User: The target is a RadC-like JAB domain-containing protein from Bacteroidota.

Target sequence: MNQNLFLSSIAEVQITYSAKIRPSDRTKIGGAKDAYEIMRHVFTDIEHREFFYALLLNRGNEVLGYYEVSKGGISGTVVDVRLIMQAAVKANCSAIILAHNHPSGSLQASDADLRITRKIKQACSVLDISLLDHLILTNYSYMSFADEGIL

Starting minibinder: DKYRTVRATVEFDDDDATLYVRDLDDGSDDVDLTKEDQLRIFLAALDAAEEDGGGEDATVTLVFRLPRH

Modelled complex:
Amino acid sequence: MNQNLFLSSIAEVQITYSAKIRPSDRTKIGGAKDAYEIMRHVFTDIEHREFFYALLLNRGNEVLGYYEVSKGGISGTVVDVRLIMQAAVKANCSAIILAHNHPSGSLQASDADLRITRKIKQACSVLDISLLDHLILTNYSYMSFADEGIL
Amino acid sequence: DKYRTVRATVEFDDDDATLYVRDLDDGSDDVDLTKEDQLRIFLAALDAAEEDGGGEDATVTLVFRLPRH
């Protein structure tokens, strides 16, 4: 089915990226801990609500910006994949890191977490974008899908 | 015209997907698509695959009218 209209009906979600940050001032990501350090400062109210973010990177793994996908957790729908991938295309990014929190303090990935990650990875492979990791954050620590071998 | 008709096939595998495109106006398999076009195709294919209840190992073929770039 041809759905040209979906491009004109995108949700009113602000896409934020660091287009005005000088290249020499951009943060470089060398591994999961670097991404965690950035994202731990982005999450608010981490113990009470779920948030889902996409960290958008250039070819040198420097942060272009981040995009808040949802408040209230992962919905695991086509809409969520669409919003993440639209932000990635708009930012002209080369790589993505996903991050969300578990208010419960659990670092264990749910089935929904795994399903959305797989769909983003599929989208990334079509678009020649690298999905580098998916982090689950709590107030005191994080789990990396890449480090655990489940990415 | 400023548009071309393409046949797009998306093959979904576990954590990978591959896009094949054929220009139906001239028969070429060497179709230069923007990332926006690729995303539109992927999302339409994903919707179709999920509608059939398969998902993980689906192959979806759709026809699009896309602007020339």

All structures, and all gains or losses in binding, are computed rather than measured.

True or false: Phe12Leu in the binder strengthens binding.

Expert: False; predicted binding is essentially unchanged. On the first strand, either side chain only grazes target Gln122, which may be why the ring is dispensable. Binder Ala17 loses its backbone hydrogen bond to target Ser125, and binder Glu56 its packing against target Arg118, at no evident cost. The starting design remains the baseline.

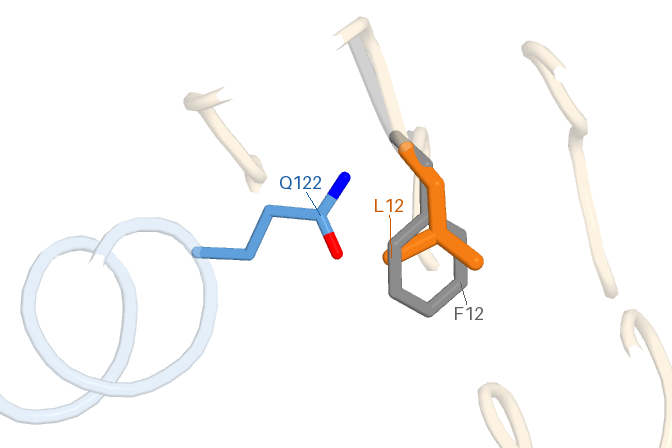
Phe12Leu beside target Gln122, with the old side chain gray, the new one orange and target residues blue. The close-ups each come from a single predicted structure, whose polar contacts are dashed; the description keeps to bonds found in a majority of the models.

User: Can I order Phe42Gln, Leu46His and Glu50Gln together without losing binding?

Expert: No, binding is predicted to fall sharply. On the baseline's helix, Phe42 lies against target Gln122, Ala123 and Val126, Leu46 meets target Val78, and Glu50 forms a salt bridge with target Lys119. The mutant cannot be placed reliably and is dropped. Making two hydrophobic residues polar while removing a charge plausibly undermines this face, though no single mutation can be blamed.

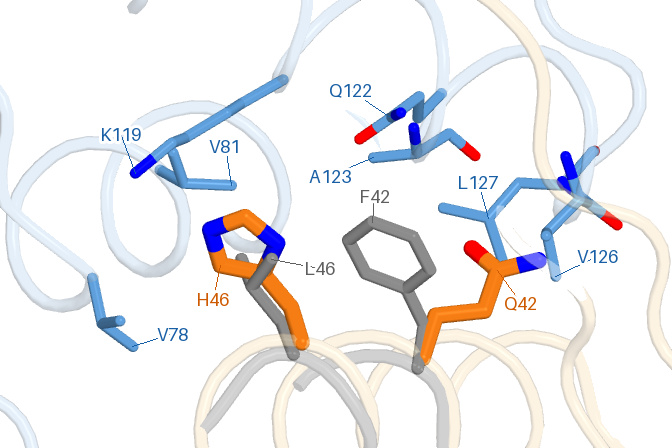
Phe42Gln and Leu46His, overlaid on the baseline pose, near target Val78, Ala123 and Val126.

User: I'm planning to introduce Arg40Ile and Glu50Asp. What happens to binding?

Expert: It is expected to stay put, so the baseline stands. On the binder's helix, Arg40 has no stable partner, whereas Ile40 touches target Ile10. Asp50 keeps the salt bridge to target Lys119, suggesting that a shorter acid suffices. Binder Glu56 stops packing against target Arg118.

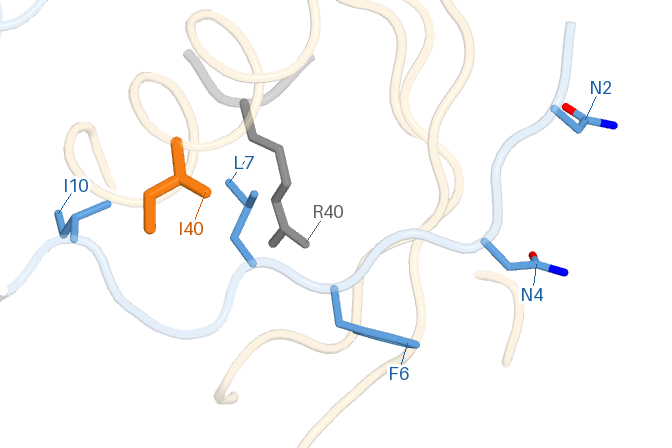
Arg40Ile near target Phe6, Leu7 and Ile10.

User: Is it true that Leu46Ala would leave binding unaffected?

Expert: Yes, essentially unaffected in the prediction. Alanine on the helix no longer reaches target Val78, and the same Ala17 and Glu56 contacts disappear from the binder as with Phe12Leu. The leucine's packing therefore seems to contribute little. The mutation is not kept.

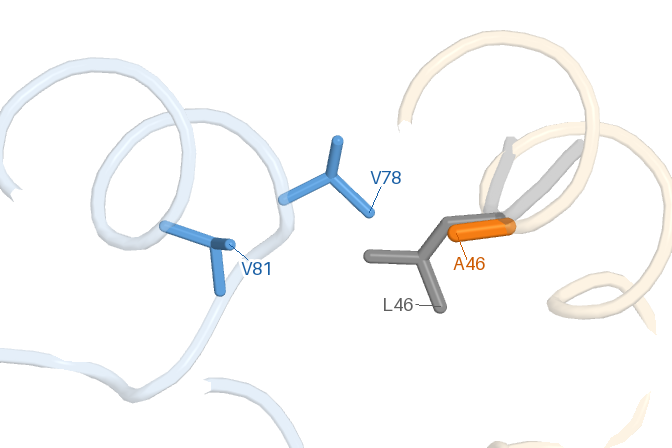
Leu46Ala beside target Val78 and Val81.

User: Is binding gained or reduced with Arg65Leu?

Expert: Neither; modelled binding is about the same. This position on the third strand makes no lasting target contact as arginine or leucine, which fits the result. Binder Glu56 again loses its packing against target Arg118, and the baseline stays.

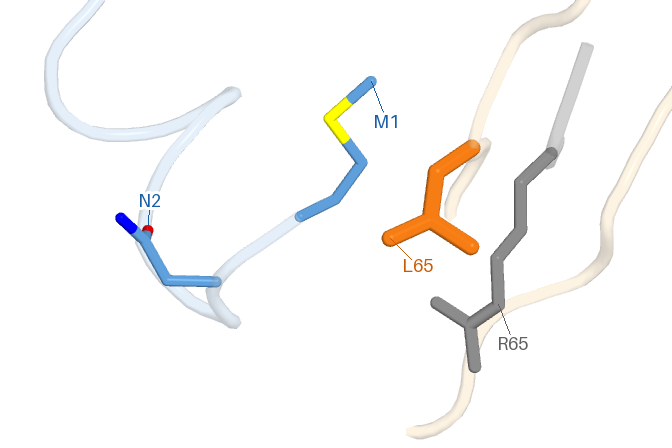
Arg65Leu with target Met1 and Asn2.

User: True or false: combining Asp14Pro, Leu39Arg and Glu50His strengthens binding.

Expert: False; predicted binding gets far weaker, and the mutant is discarded. In the baseline, loop residue Asp14 makes a backbone hydrogen bond to target Gln122, helix residue Leu39 nestles among target Met85, Gln86 and Leu127, and Glu50 pairs with target Lys119. No trustworthy complex emerges for the mutant. Arginine may put a charge in a largely nonpolar patch, proline may distort the loop, and histidine cannot replace a negative charge.

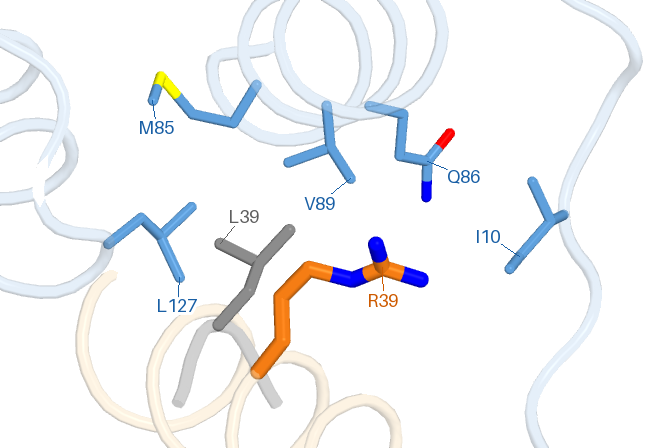
Leu39Arg among target Met85, Gln86, Val89 and Leu127.

User: Can I order Asp14Asn with Phe42Leu without worrying about binding?

Expert: Yes, binding is expected to hold steady. Binder Asn14 retains the backbone hydrogen bond to target Gln122. The pose shifts, and binder Leu42 keeps target Ala123 and Val126 while exchanging Gln122 for Met85 and Leu127. Nearby, binder Leu39 trades target Leu127 for Val89. Another hydrophobic side chain can apparently serve at position 42 in this setting, but the baseline is unchanged.

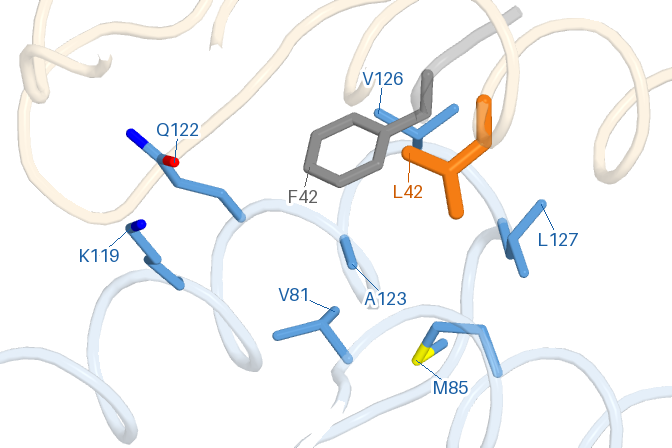
Phe42Leu among target Met85, Ala123, Val126 and Leu127.

User: Suppose I introduce Arg40Glu. What happens to binding?

Expert: Predicted binding increases, and this mutant becomes the baseline. Where arginine has no stable contact, binder Glu40 forms a salt bridge with target Arg82 and rests against target Ile10 in a shifted pose. Isoleucine also reaches Ile10, in a double mutant that shows no gain, so charge complementarity is the likelier explanation.

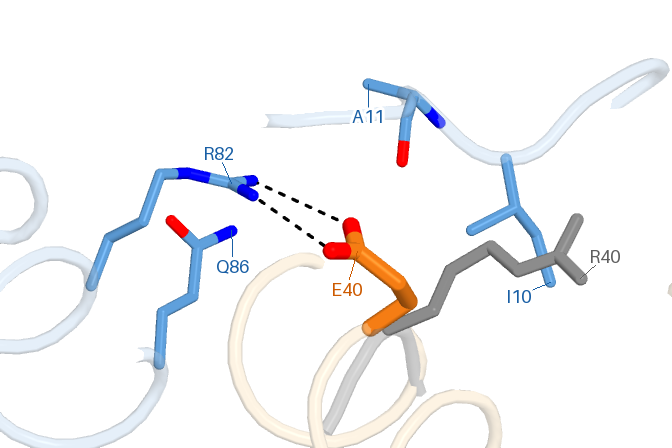
Arg40Glu near target Ile10 and Arg82, with the old binder overlaid on the new pose.

User: Is it true that Val10Ile, Asp15Phe and Leu46Met together would leave binding unaffected?

Expert: No, binding is predicted to rise, and all three join the baseline. In the binder's loop, Asp15 touches only target Lys121, while Phe15 spreads across Thr117, Arg118, Lys121 and Leu151. An aromatic ring can suit such a surface because arginine and lysine have long hydrocarbon stems.

Binder Met46 keeps leucine's current contacts with target Val78 and Val81 and adds Lys119; strand position 10 stays out of contact. Binder Asp14 gains a salt bridge to target Arg118, while binder Asp13 loses a backbone hydrogen bond to target Gln122 and binder Glu40 leaves target Ile10. Broader packing probably helps, but the credit cannot be divided.

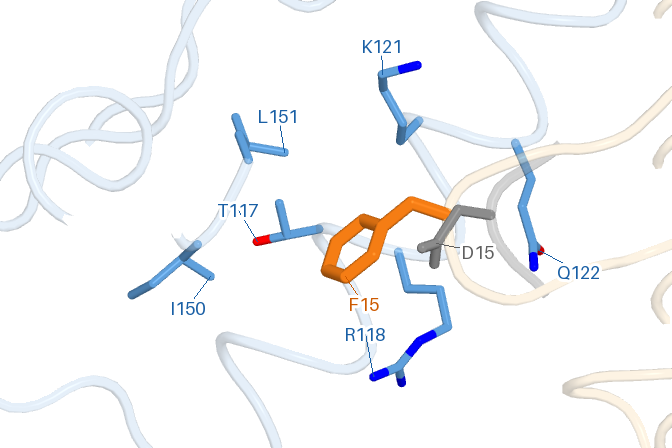
Asp15Phe against target Thr117, Arg118, Lys121 and Leu151.

User: Is binding gained or reduced with Asp14Glu, Phe42Gln and Met46Phe?

Expert: Greatly reduced, by prediction, so none is kept. With no dependable pose, the new contacts are unknown. At stake are binder Asp14's bonds to target Arg118 and Gln122, and the packing of binder Phe42 and Met46. Phe42Gln again accompanies a large loss, suggesting that target Ala123 and Val126 prefer a nonpolar partner, though a rigid ring at binder position 46 could also crowd the interface.

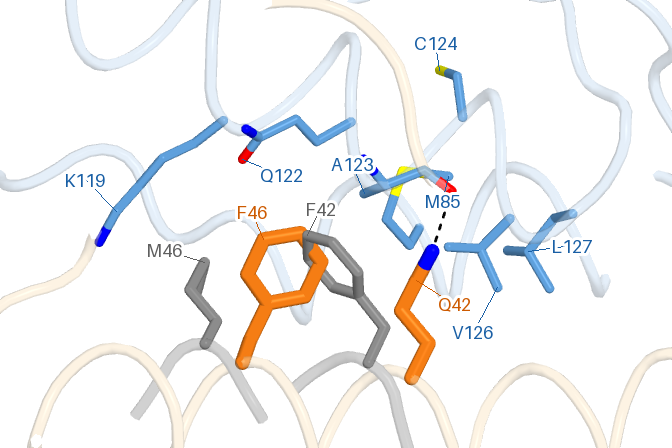
Phe42Gln and Met46Phe near target Lys119, Gln122, Ala123 and Val126.

User: True or false: Glu40Lys with Phe42Met strengthens binding.

Expert: False; computed binding is much weaker, and the baseline stands. Binder Lys40 loses the salt bridge to target Arg82 and may repel it. Binder Met42 still touches target Ala123 and Val126, but not Gln122. Other helix contacts with target Val81, Val89 and Leu127 also go, so the two mutations may together loosen the helix's fit.

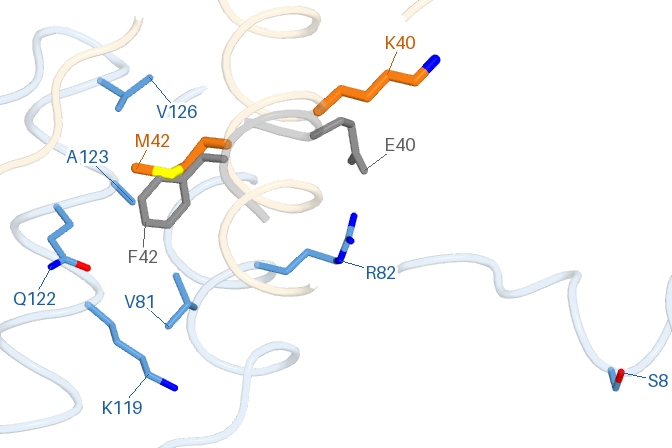
Glu40Lys and Phe42Met with target Arg82, Gln122, Ala123 and Val126.

User: Can I order Tyr3Ser, Phe12Lys and Ile41Leu together without risking binding?

Expert: No, a steep drop is predicted, with no reliable bound arrangement, and the mutant is set aside. Of these binder residues, only Phe12 contacts the target in the baseline, at Gln122. Lysine may suit that spot less than phenylalanine or leucine does. The mutations at strand position 3 and helix position 41 might also disturb the binder's fold; the contacts cannot settle it.

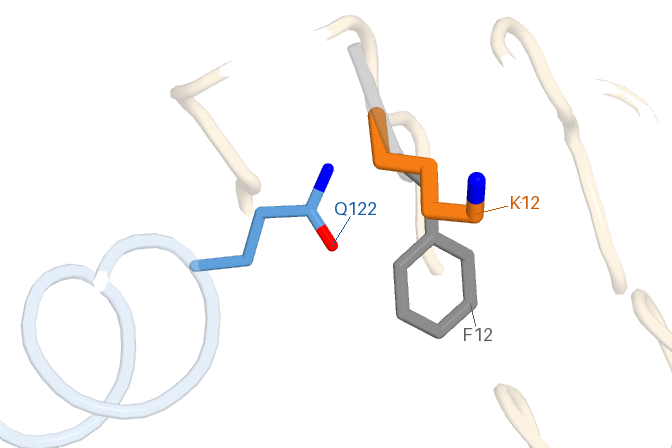
Phe12Lys beside target Gln122.

User: I'm planning on Gln38Leu and Glu56Tyr. What happens to binding?

Expert: Modelled binding decreases greatly, so neither is carried forward. Helix position 38 touches target Leu127 either way. In the binder's loop, Tyr56 lies against target Arg118 but cannot reproduce glutamate's salt bridge. The pose moves, separating binder Phe15 from target Thr117 and Leu151 and breaking binder Glu40's bridge to target Arg82. These combined losses may explain the drop.

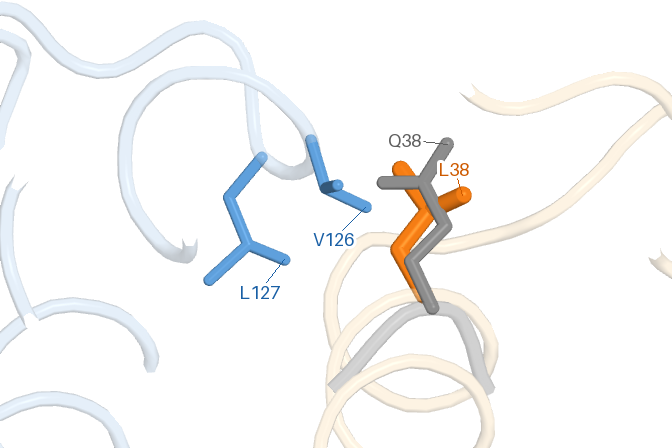
Gln38Leu beside target Val126 and Leu127.

User: Is it true that Gln38Lys with Gly55Thr would leave binding unaffected?

Expert: No, predicted binding rises, making this the baseline. Binder Lys38 keeps the packing against target Leu127 and adds a salt bridge to Asp128, using both its stem and its charged tip. In the loop, Thr55 hydrogen-bonds to target Gln122, including through backbone, where glycine has no stable contact. Together these seem to outweigh losing binder Asp14's bridge to target Arg118 and binder Lys35's hydrogen bond to the backbone of target Leu127.

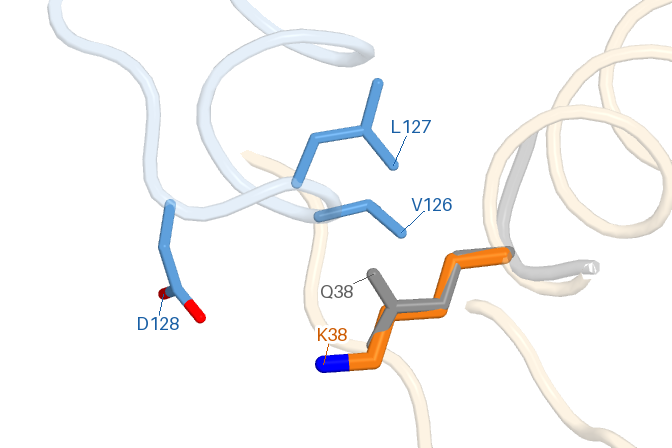
Gln38Lys with target Val126, Leu127 and Asp128.

User: Is binding gained or reduced with Asp14Gly, Lys35Leu and Ala44Ser?

Expert: Neither; the prediction hardly changes, and the baseline stays. Binder Gly14 preserves the backbone hydrogen bond to target Gln122, which needs no side chain. On the helix, Leu35 keeps target Val89 and adds Leu127 without evident benefit, while position 44 remains out of contact.

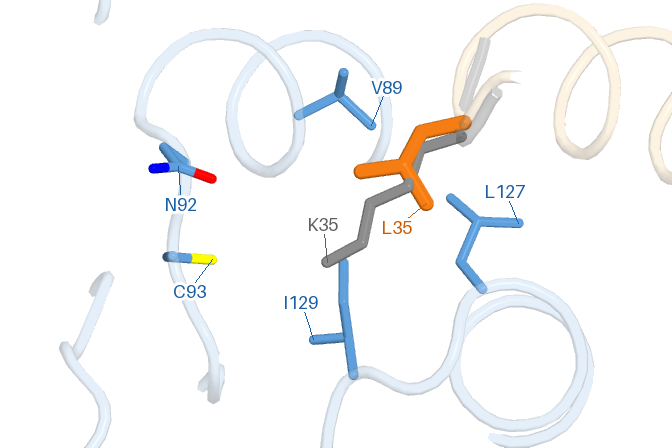
Lys35Leu near target Val89 and Leu127.

User: True or false: Asp16Glu, Phe42Leu and Glu56Ala together strengthen binding.

Expert: False; binding is predicted to weaken greatly, and the mutant is dropped. On the second strand, Glu16 only brushes target Gln122 and Ser125, losing aspartate's hydrogen bond to Ser125. Binder Ala56 gives up both packing and the salt bridge with target Arg118. Binder Leu42 keeps target Ala123 and Val126 but loses Gln122, and binder Phe15 slips off target Thr117 and Leu151. Since Phe42Leu is tolerated alongside Asp14Asn, the lost polar contacts are plausible causes, although that comparison involves a different baseline.

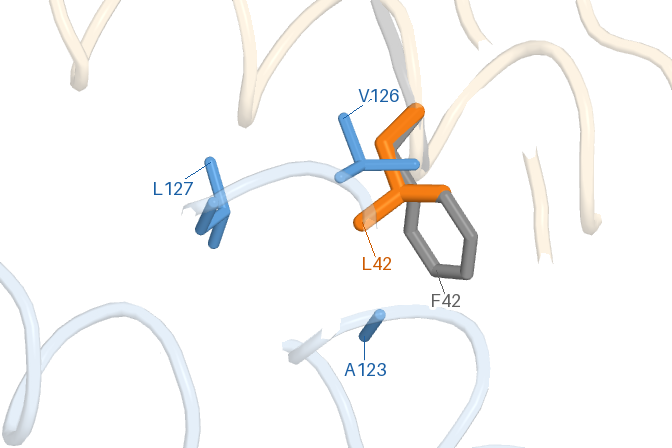
Phe42Leu near target Ala123, Val126 and Leu127, with the old binder overlaid on the new pose.

User: Which design is best overall?

Expert: The one carrying Val10Ile, Asp15Phe, Gln38Lys, Arg40Glu, Leu46Met and Gly55Thr. It is predicted to bind far better than the start, with a confidently modelled interface.

Final sequence: DKYRTVRATIEFDDFDATLYVRDLDDGSDDVDLTKEDKLEIFLAAMDAAEEDGGTEDATVTLVFRLPRH

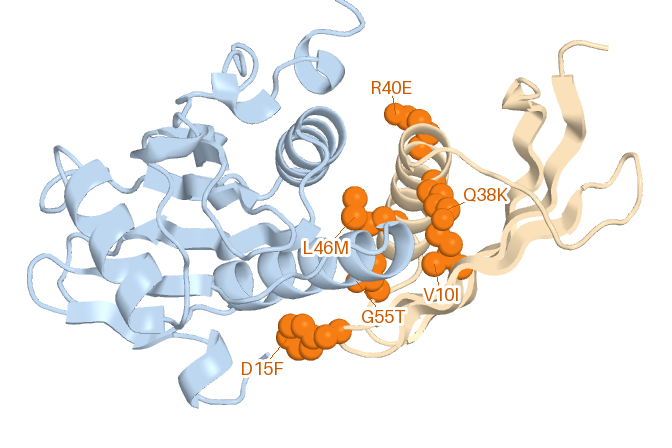
The final complex, with the target pale blue, the binder pale orange and side chains that differ from the start as orange spheres.

User: What does this target want from a binder?

Expert: The predictions favor a hydrophobic helix face, with binder Leu39 against target Met85 and Leu127, and binder Phe42 against target Ala123 and Val126. Binder Met46 extends that face toward target Val78 and Val81, though alanine is tolerated there in the starting design. Binder Phe15, part of a favorable combination, covers the patch around target Lys121 and Leu151.

Around this core they favor complementary charges: acids at binder positions 50 and 56 for target Lys119 and Arg118, and lysine at 38 for target Asp128. Glutamate at 40 is the only gain isolated to one mutation, although its bridge to target Arg82 is not among the final model's steady contacts. Binder Asp16 hydrogen-bonds to target Ser125, while binder Thr55 and the backbone at 14 engage target Gln122.

The predictions argue against polar or charged replacements at binder positions 12, 39 and 42, a positive charge at 40, and removing the acid at 50 or 56. Each appears in mutants with large predicted losses, but always alongside other mutations, so its individual cost remains uncertain.